Variants of an antibody Fv against a cyclophilin-like protein

The target was a cyclophilin TM1367-like domain-containing protein from Nitrososphaerota, and the sequence used may represent a single domain of it. The site addressed by the binder, an antibody Fv, lay across several strands and their adjoining loops.

Target sequence: MQQPPAGSVSRFKLTIEIANKGSASAELVRHLAPLTSNAILKALPLQDRIHRYADKFAYIETGLVIGAEKQKTQFRRGDLAYLTTNGSICVFLQDATVQPMNPLGIITGNIEVVESSQPGDVMVVKKA

Starting design: VH: QVQLVQSGAEVKKPGASVKVSCKASGYSITSHIVNWMRQAPGQGLEWMGWISHKNDIKTYADKFQGRVTFTLDTSISTAYMELSRLRSDDTAVYYCAREVGYEEKHVWLLDIWGQGTLVTVSS VL: DVVMTQSPLSLPVTLGQPASISCRSSQSLLDVFGSSRLHWYLQKPGQSPQLLIYLASNRASGVPDRFSGSGSGTDFTLKISRVEAEDVGVYYCMQSMRKPWTFGQGTKLEIK

Computed backbone of the complex, before any changes:
């Protein structure tokens, strides 16, 4: 028996595509930041050119205005987070301590495509 | 010499559509994002959105969503902006601009602009 | 939307004298790298806009050193140390911190 109650779905599958280079798989883990996760899910697909913060994370500016929610400062390689300062979805490429961000979820496969991306490539975040 | 050359002035009636072309020369249209702006007479500049040449991926400012379409024809190195259901307040000079990355400064800027295309919407 | 407010809107200047243009944003433009995503453009009569200053204080290629930018966060200034006839036009500040990207109303610089 399938029991996918609304509101209790804790993980939502995403595709993170780097245009003309390939895709990574990811999951939003809703309970990490439920309001942020819901706002992002309603806004998908989200796309923009990639920025890099050194080797720590890659990010796209989403245009969303979402407040602080359950923020943390320590993230691991493969974590997803929302940076409230500029409304960005961040993909962590190494373990890092950073300014407070809303936790979102994790990369579940092929992070190498995000690591190989260059500034100005286009990232598309969409439902899997 | 890198430049963007736009199509000529257009006069349209309300309710019509207009399609402005923006041809890149001196570089490949596929190498940079193209932004579109407009400037109404006596007014400031207004950003309309951008198109990624690589995958025909587009972002429109909310104000124009549903009325504007950006396209590319990479075979002739040309970007297009089409605005439908024209109103008199769409009268403006429309600009395309090349976006360039200053990687060490972590910023994207509009370095080369087309000469502009006047679109006049009148009864 | 981030509102960009320029002053003055009209700036008559005597040749050879300094000029100063103010730009204020309704939100901080400070990015994660400590730079402010505020840029200045000049639109000379009958021409398209051209980039003058990026990230508040960096001159674009080919821009004379009499142009300088300063400020951080929400308050920014463009200065021309000695105005020349070729500096006539409309100056715009522009923010690229949040979408939609927005411009100030413009400051028309004229030689009096």
């Amino acid at each position: 028996m399938q029991q996918p109650p609304a509101g209790s779905v804790s993980r939502f599958k995403l595709t993170i595509e780097i245009a003309n280079k390939g895709s990574a798989s990811a999951e939003l883990v809703r309970h990490l930041a439920p309001l942020t996760s819901n706002a992002i899910l309603k806004a998908l697909p989200l796309q923009d050119r990639i920025h890099r913060y050194a080797d720590k994370f890659a990010y796209i500016e989403t245009g969303l205005v979402i407040g602080a929610e359950k923020q943390k400062t320590q993230f691991r390689r493969g974590d997803l987070a929302y940076l409230t300062t500029n409304g960005s979805i961040c993909v962590f490429l190494q373990d890092a301590t950073v300014q407070p961000m809303n936790p979102l979820g994790i990369i579940t496969g092929n992070i190498e495509v995000v690591e190989s991306s260059q500034p100005g490539d286009v990232m598309v975040v969409k439902k899997a | 010499q890198v430049q963007l050359v736009q199509s000529g002035a257009e006069v349209k009636k309300p309710g019509a559509s207009v399609k402005v072309s923006c041809k890149a020369s001196g570089y490949s249209i596929t190498s940079h994002i193209v932004n579109w702006m407009r400037q109404a007479p006596g007014q400031g500049l207004e950003w309309m959105g951008w198109i990624s040449h690589k995958n025909d991926i587009k972002t429109y400012a909310d104000k124009f969503q549903g009325r504007v379409t950006f396209t590319l024809d990479t075979s002739i190195s040309t970007a297009y902006m089409e605005l439908s259901r024209l109103r008199s307040d769409d009268t403006a000079v429309y600009y395309c601009a090349r976006e360039v990355g200053y990687e060490e400064k972590h910023v994207w800027l509009l370095d080369i602009w087309g000469q502009g295309t006047l679109v006049t919407v009148s009864s | 939307d981030v509102v960009m407010t320029q002053s003055p809107l009209s700036l008559p200047v005597t040749l050879g004298q300094p000029a100063s243009i103010s730009c204020r944003s309704s939100q901080s433009l400070l990015d994660v790298f400590g730079s402010s995503r505020l840029h200045w453009y000049l639109q000379k009569p009958g021409q398209s806009p051209q980039l003058l200053i990026y990230l508040a204080s960096n001159r674009a290629s080919g821009v004379p050193d009499r142009f300088s930018g300063s400020g951080s966060g929400t308050d920014f200034t463009l200065k021309i140390s000695r105005v020349e006839a070729e500096d006539v036009g409309v100056y715009y500040c522009m923010q690229s911190m949040r979408k939609p990207w927005t411009f100030g109303q413009g400051t028309k610089l004229e030689i009096k």

Numbering is sequential along each chain rather than by an antibody scheme. Binder residues carry the prefix VH or VL, and residues without a prefix belong to the target. All structures and verdicts on binding were computed predictions, and none was checked by experiment.

In the starting model, VH I33, VH W50, VH W108 and VL W101 surrounded the target's R49, which formed a salt bridge with VH E99. CDR-H2 reached N20, Q47, D121 and V122, while CDR-H3 covered P119 and G120. CDR-L1 rested on Y53, and CDR-L3 engaged D48 and the loop from T84 to N86. Each candidate was built on the running best, initially this design, and compared with it.

When VH K54Y was introduced, the predicted verdict for binding was severe impairment. The lysine, in CDR-H2, had formed a salt bridge with D121 and a backbone hydrogen bond to N20. The variant could not be placed reliably on the target, so its contacts were unknown. Tyrosine is neutral and bulky, and either the lost charge or a poor fit may have been responsible. The replacement was dropped.

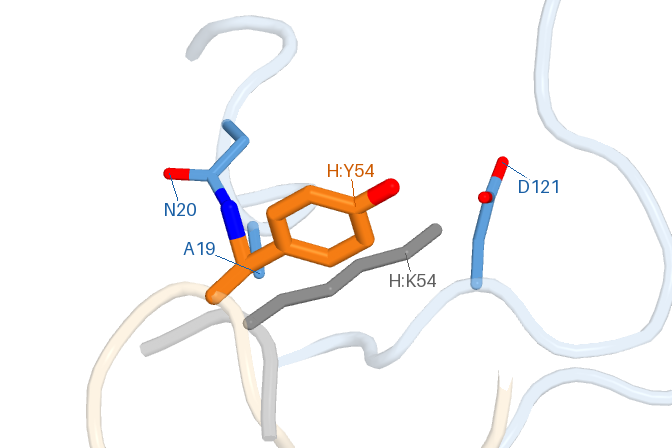
VH K54Y is shown near A19, N20 and D121, with the old side chain in gray, the new one in orange and target residues in blue. Each close-up shows one of several predicted models, with close polar atoms joined by dashes; a bond that most other predictions lack is treated as absent in the text.

The next candidate carried VH H106Y in CDR-H3. Relative to the running best, its predicted affinity was lowered. The histidine had only grazed H51 and R52, and no dependable model of the new complex emerged. Such faint contacts did not explain the loss, although the larger ring might have disturbed the loop. Histidine was retained.

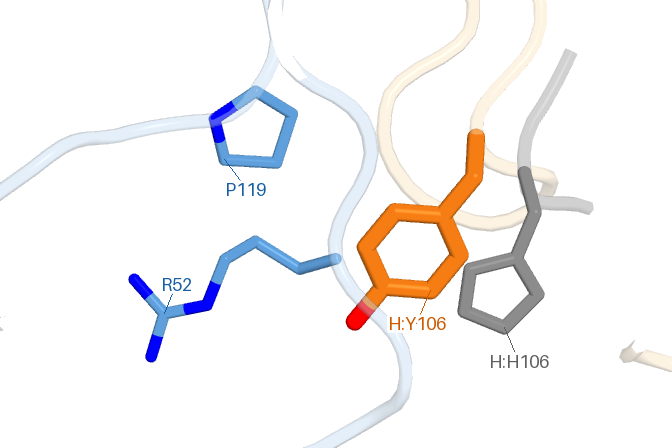
VH H106Y is shown with target residues R52 and P119.

VH S52A, VH I57L, VL L30F and VL F33H were examined together, and modelled binding was essentially unaffected. VH position 52 had no lasting contact with either side chain, and VL position 30 gave up a marginal one with T85. VH L57 lay against Q47 and D48, where isoleucine had met Q47 and V122. VL H33 stayed on Y53 and added a hydrogen bond to Y59. Elsewhere, VH K54 lost its bond to N20, and VH E99 and VL W101 ceased to pack against R49. Gains and losses may have cancelled, and the running best stood.

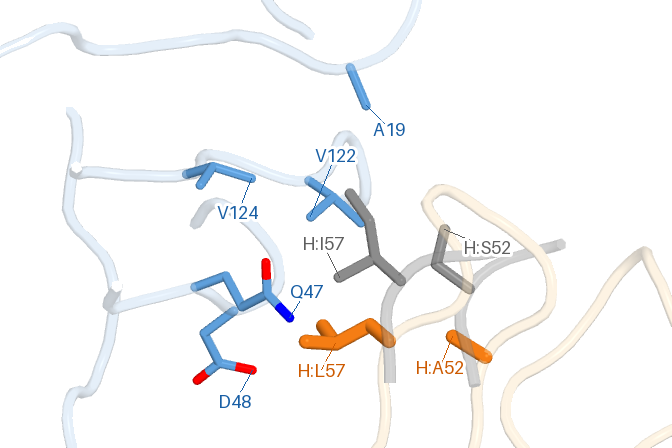
VH I57L and VH S52A are shown with target residues Q47, D48 and V122.

The binder bearing VL L30I and VL V32P was predicted to hold the target less well than the running best. Of these CDR-L1 residues, the valine had rested against Y53 and L83, whereas the leucine had merely brushed T85. The new binding geometry was uncertain. Proline restricts the backbone and could have reshaped the loop, but its effect was not isolated. Neither replacement was kept.

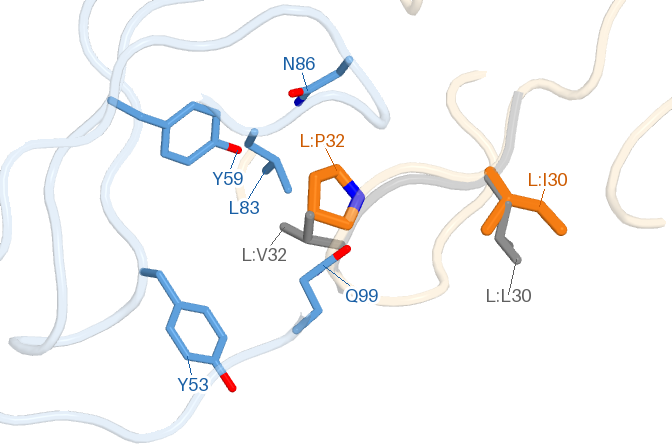
VL V32P and VL L30I are shown with target residues Y53, Y59, L83 and N86.

With VH K54D and VH I57V introduced, the computed verdict was a large impairment. Aspartate put a negative charge where lysine had paired with the acidic D121, and valine shortened the side chain that had lain on Q47 and V122. Either could have contributed, and without a trustworthy complex the blame could not be divided. The pair was set aside.

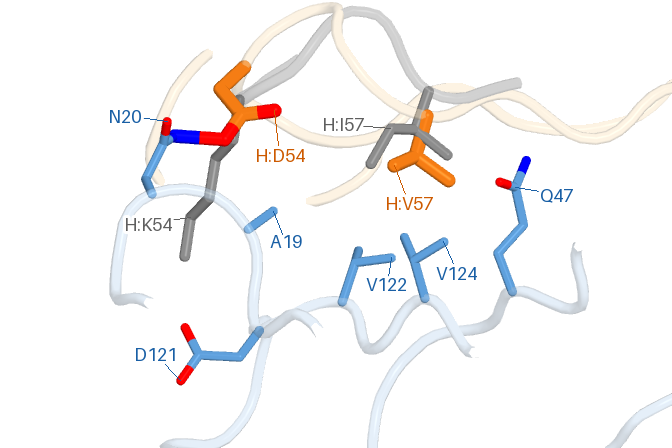
VH I57V and VH K54D are shown with target residues N20, Q47, D121 and V122.

Another candidate combined VH I33F, VH K54D, VH N55D and VH W108F. Its predicted affinity fell far below that of the running best. The replacements altered the packing around R49 and brought acids to the CDR-H2 positions that had met D121 and A19. No reliable arrangement was obtained, so the loss could not be traced to any one of them, and the starting design remained in place.

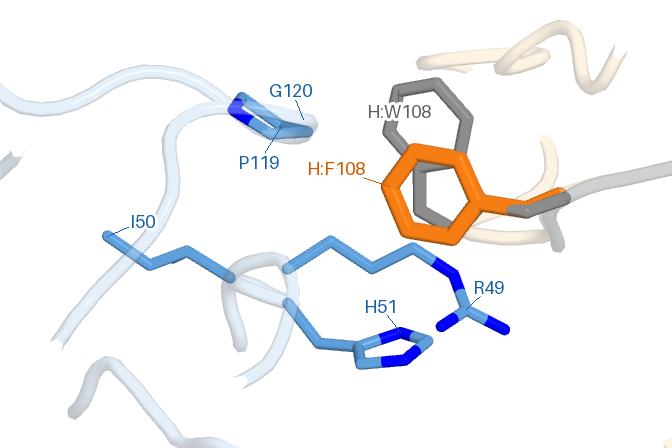
VH W108F is shown with target residues R49, H51, P119 and G120.

VH G101Y and VL F33Y were examined next, and predicted binding was greatly enhanced. In CDR-H3, the glycine had made no persistent contact, whereas the tyrosine lay against P119, which VH E103 no longer did. Aromatic rings generally pack well on proline. In CDR-L1, VL Y33 preserved the contact with Y53 and formed hydrogen bonds to the backbone of R52 and A54, as its added hydroxyl would allow. VH W108 also gained contact with H51, and VL V32 with F57. Both tyrosines plausibly helped, though neither was tested alone. This candidate became the running best.

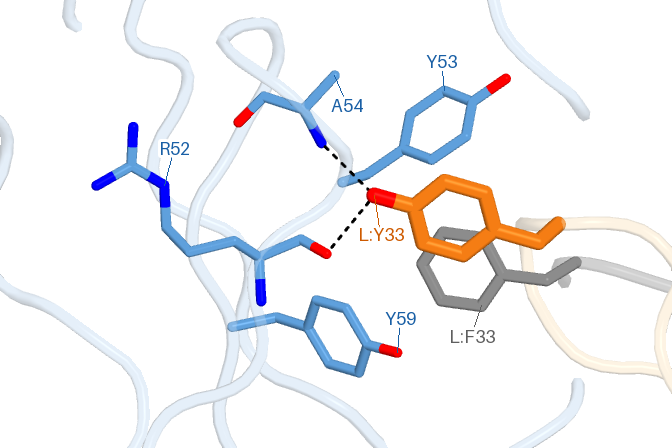
VL F33Y is shown with target residues R52, Y53, A54 and Y59.

The binder bearing VH W50R, VH N55S, VH T59K and VL M97T was expected to bind far more weakly than the new running best. The tryptophan had covered D48, R49 and V122, while the arginine formed a salt bridge with D48 but brought its positive charge close to R49. VH S55 and VH K59, at positions previously almost out of contact, reached V122 and the Q47 to D48 segment respectively. VL T97 kept N86 but lost T85. Meanwhile VH K58 lost its backbone bond to Q47, and VH W108 withdrew from H51 and P119. These losses may have outweighed the new contacts, and the set was discarded.

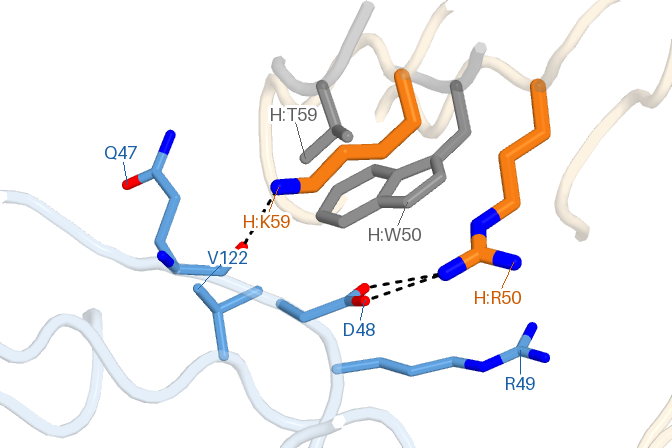
VH W50R and VH T59K are shown with target residues Q47, D48, R49 and V122.

When VH I33F was introduced alone, the prediction was for no appreciable change. The larger CDR-H1 side chain kept the contact with R49 and extended to G120 and V122, but VH W50 lost V122 and VH W108 lost H51. The ring seemed to redistribute packing without adding to it, and it was not adopted.

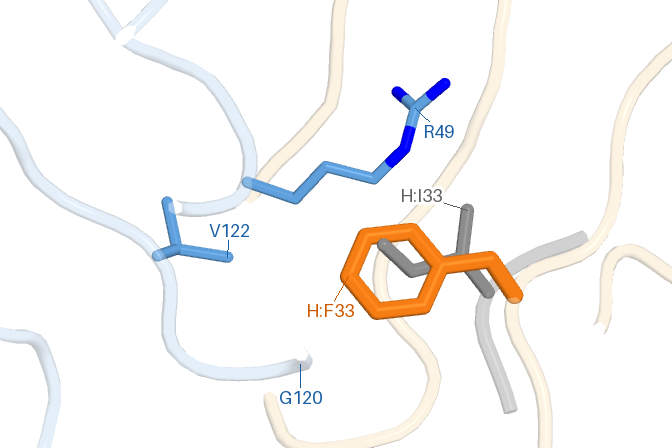
VH I33F is shown with target residues R49, G120 and V122.

A further candidate carried VH T59S, VH Y101K, VH W108Y and VL Y33R. Relative to the running best, its computed affinity was reduced. VH S59, like the threonine, only skimmed Q47. VH K101 stayed on P119 and bonded to its backbone, while VH Y108 left P119 but bonded to the backbone of I50 and G120. VL R33 held R52 and Y53 but lost the bond to A54. The added hydrogen bonds evidently did not suffice, perhaps because flexible, charged side chains had replaced rigid rings. The running best was unchanged.

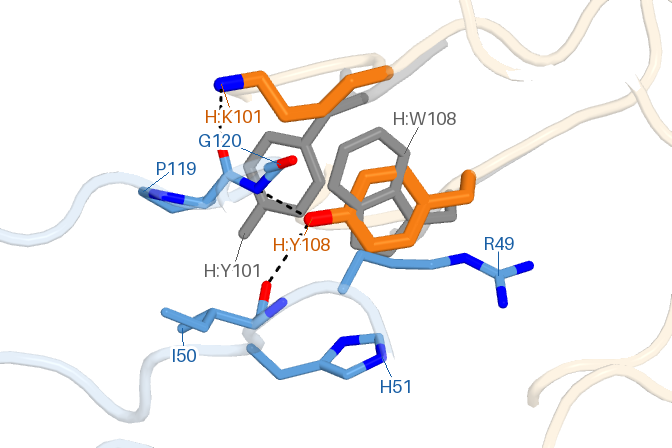
VH W108Y and VH Y101K are shown with target residues I50, H51, P119 and G120.

VL M97F, in CDR-L3, was examined by itself, and predicted binding was about the same. Phenylalanine lay against T85 and N86 just as methionine had, suggesting that this loop accepted either hydrophobic group. VH W50 lost contact with R49 and V122, and the salt bridge from VL R37 to E61 disappeared, with no evident net cost. Methionine stayed in the running best.

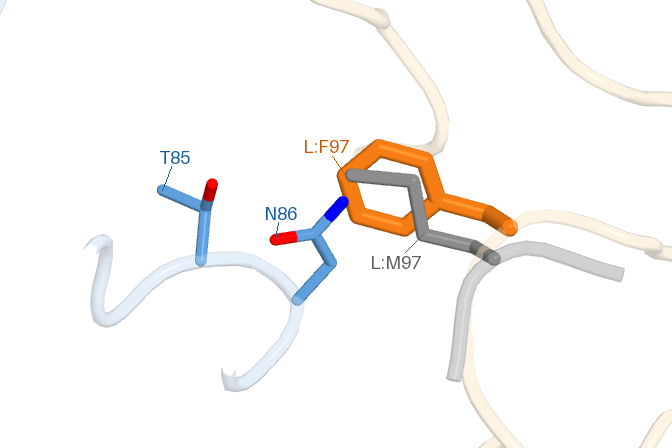
VL M97F is shown with target residues T85 and N86.

The binder bearing VH W108F alone was predicted to hold the target better than the running best. The smaller CDR-H3 ring touched the same residues as tryptophan: R49, H51, P119 and G120. The differences lay elsewhere, as VH W50 gained a hydrogen bond to D48 and VL K99 settled against E61, which lost its salt bridge with VL R37. Phenylalanine may have filled the same space while letting its neighbours seat more comfortably. It was carried forward.

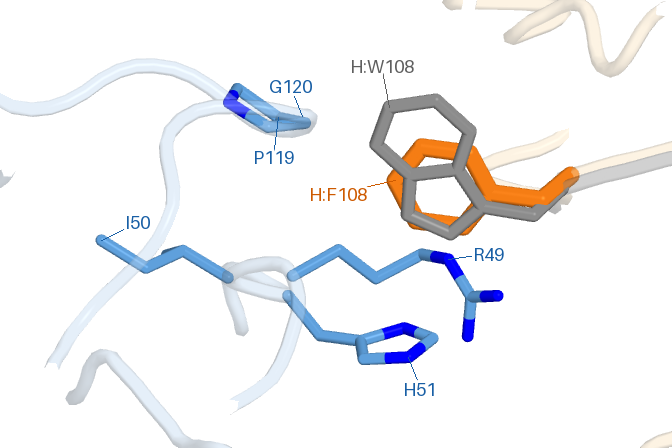
VH W108F is shown with target residues R49, I50, H51, P119 and G120.

On introduction of VH W50S and VH F108M, the modelled verdict was a marked impairment. The tryptophan had bonded to D48 and lain across D48, R49 and V122, and the phenylalanine had spanned R49, H51, P119 and G120. The variant yielded no credible complex. Exchanging both rings for a small polar group and a flexible chain probably removed too much of the surface around R49. Both replacements were rejected.

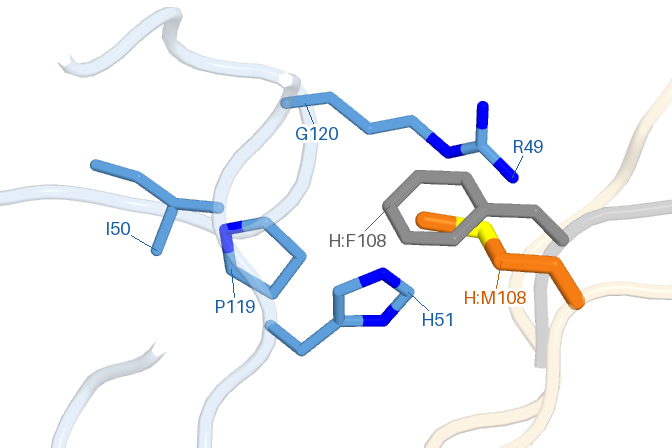
VH F108M is shown with target residues R49, H51, P119 and G120.

The next candidate combined VH I33L, VH W50R, VH K54D and VL M97F. Relative to the running best, its predicted affinity was raised. VH L33 packed against R49, which the isoleucine by then scarcely reached. VH R50 made a salt bridge to D48 in place of the tryptophan's hydrogen bond and lay against R49 despite their like charges, as the flat ends of arginines can. VH D54 gave up the salt bridge to D121 and only grazed N20. VL F97 touched T85 as well as N86, and VL Q27 and VL R98 gained hydrogen bonds to the backbone of T85 and L64 respectively.

VH W50R and VH K54D had both appeared in much poorer candidates, and VL M97F alone had been neutral. Their effects may therefore have depended on their neighbours, or a cost at one position may have been repaid at another. The whole set passed into the running best.

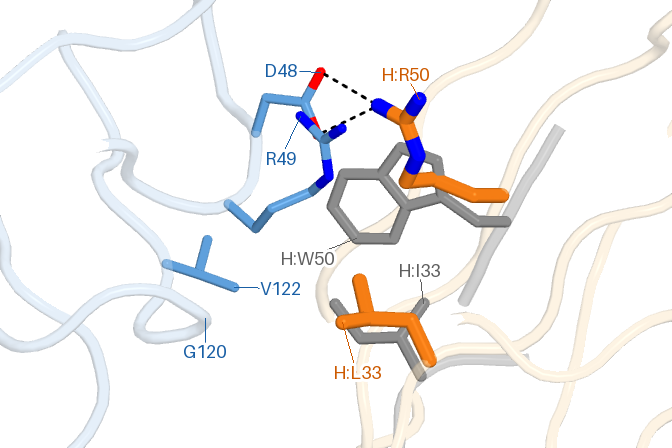
VH W50R and VH I33L are shown with target residues D48, R49, G120 and V122.

VH E99D, VH F108V, VL R37K and VL K99S were then examined, and predicted binding was sharply diminished. VH E99 had paired with R49, next to the ring of VH F108. VL K99 had paired with D48, bonded to the backbone of E61 and lain along E61 to G63, while VL R37 had been peripheral. The new contacts could not be established, but shortening several well-engaged side chains at once probably left their partners out of reach. None was retained.

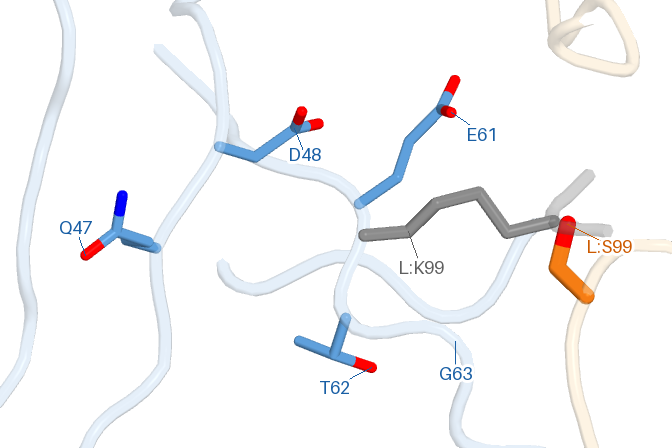
VL K99S is shown with target residues D48, E61, T62 and G63.

The best design overall thus carried VH I33L, VH W50R, VH K54D, VH G101Y, VH W108F, VL F33Y and VL M97F. Its interface was modelled with confidence, and it was predicted to bind far better than the starting design.

Final design: VH: QVQLVQSGAEVKKPGASVKVSCKASGYSITSHLVNWMRQAPGQGLEWMGRISHDNDIKTYADKFQGRVTFTLDTSISTAYMELSRLRSDDTAVYYCAREVYYEEKHVFLLDIWGQGTLVTVSS VL: DVVMTQSPLSLPVTLGQPASISCRSSQSLLDVYGSSRLHWYLQKPGQSPQLLIYLASNRASGVPDRFSGSGSGTDFTLKISRVEAEDVGVYYCMQSFRKPWTFGQGTKLEIK

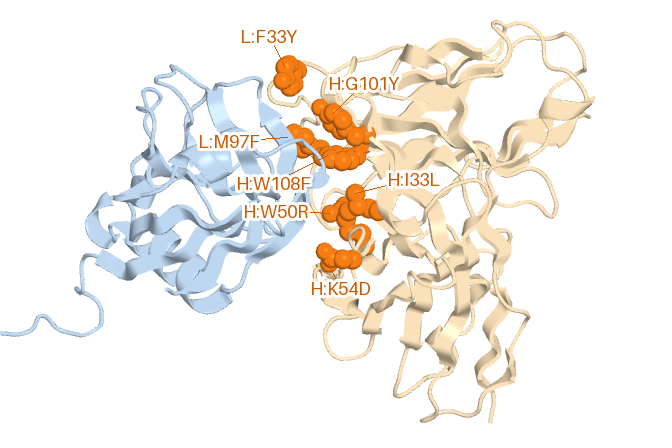
The whole final complex is shown with the target in pale blue, the binder in pale orange and the side chains that differ from the start as orange spheres.

Taken together, the predictions favored a binder that enclosed R49 and supplied opposite charges to both it and D48. In the best design, the hydrophobic VH L33 and the acidic VH E99 met R49, while the long, basic VH R50 and VL K99 met D48. Aromatic rings were favored around this centre: phenylalanine over tryptophan at VH 108, the only improvement isolated to one replacement, and tyrosines at VH 101 against P119 and at VL 33 against Y53 and the neighbouring backbone. Aliphatic packing from VH I57 and VL V32, and backbone hydrogen bonds involving VH K58, VL Q27 and VL R98, extended the interface, and VL 97 accepted methionine or phenylalanine.

The predictions disfavored tyrosine at VH 54 or VH 106, along with combinations that put proline at VL 32, exchanged the interface tyrosines for basic residues, or stripped back the side chains around D48 and R49. Charge changes at VH 50 and VH 54 were favored in only one combination, so they were best judged together with the replacements that accompanied them.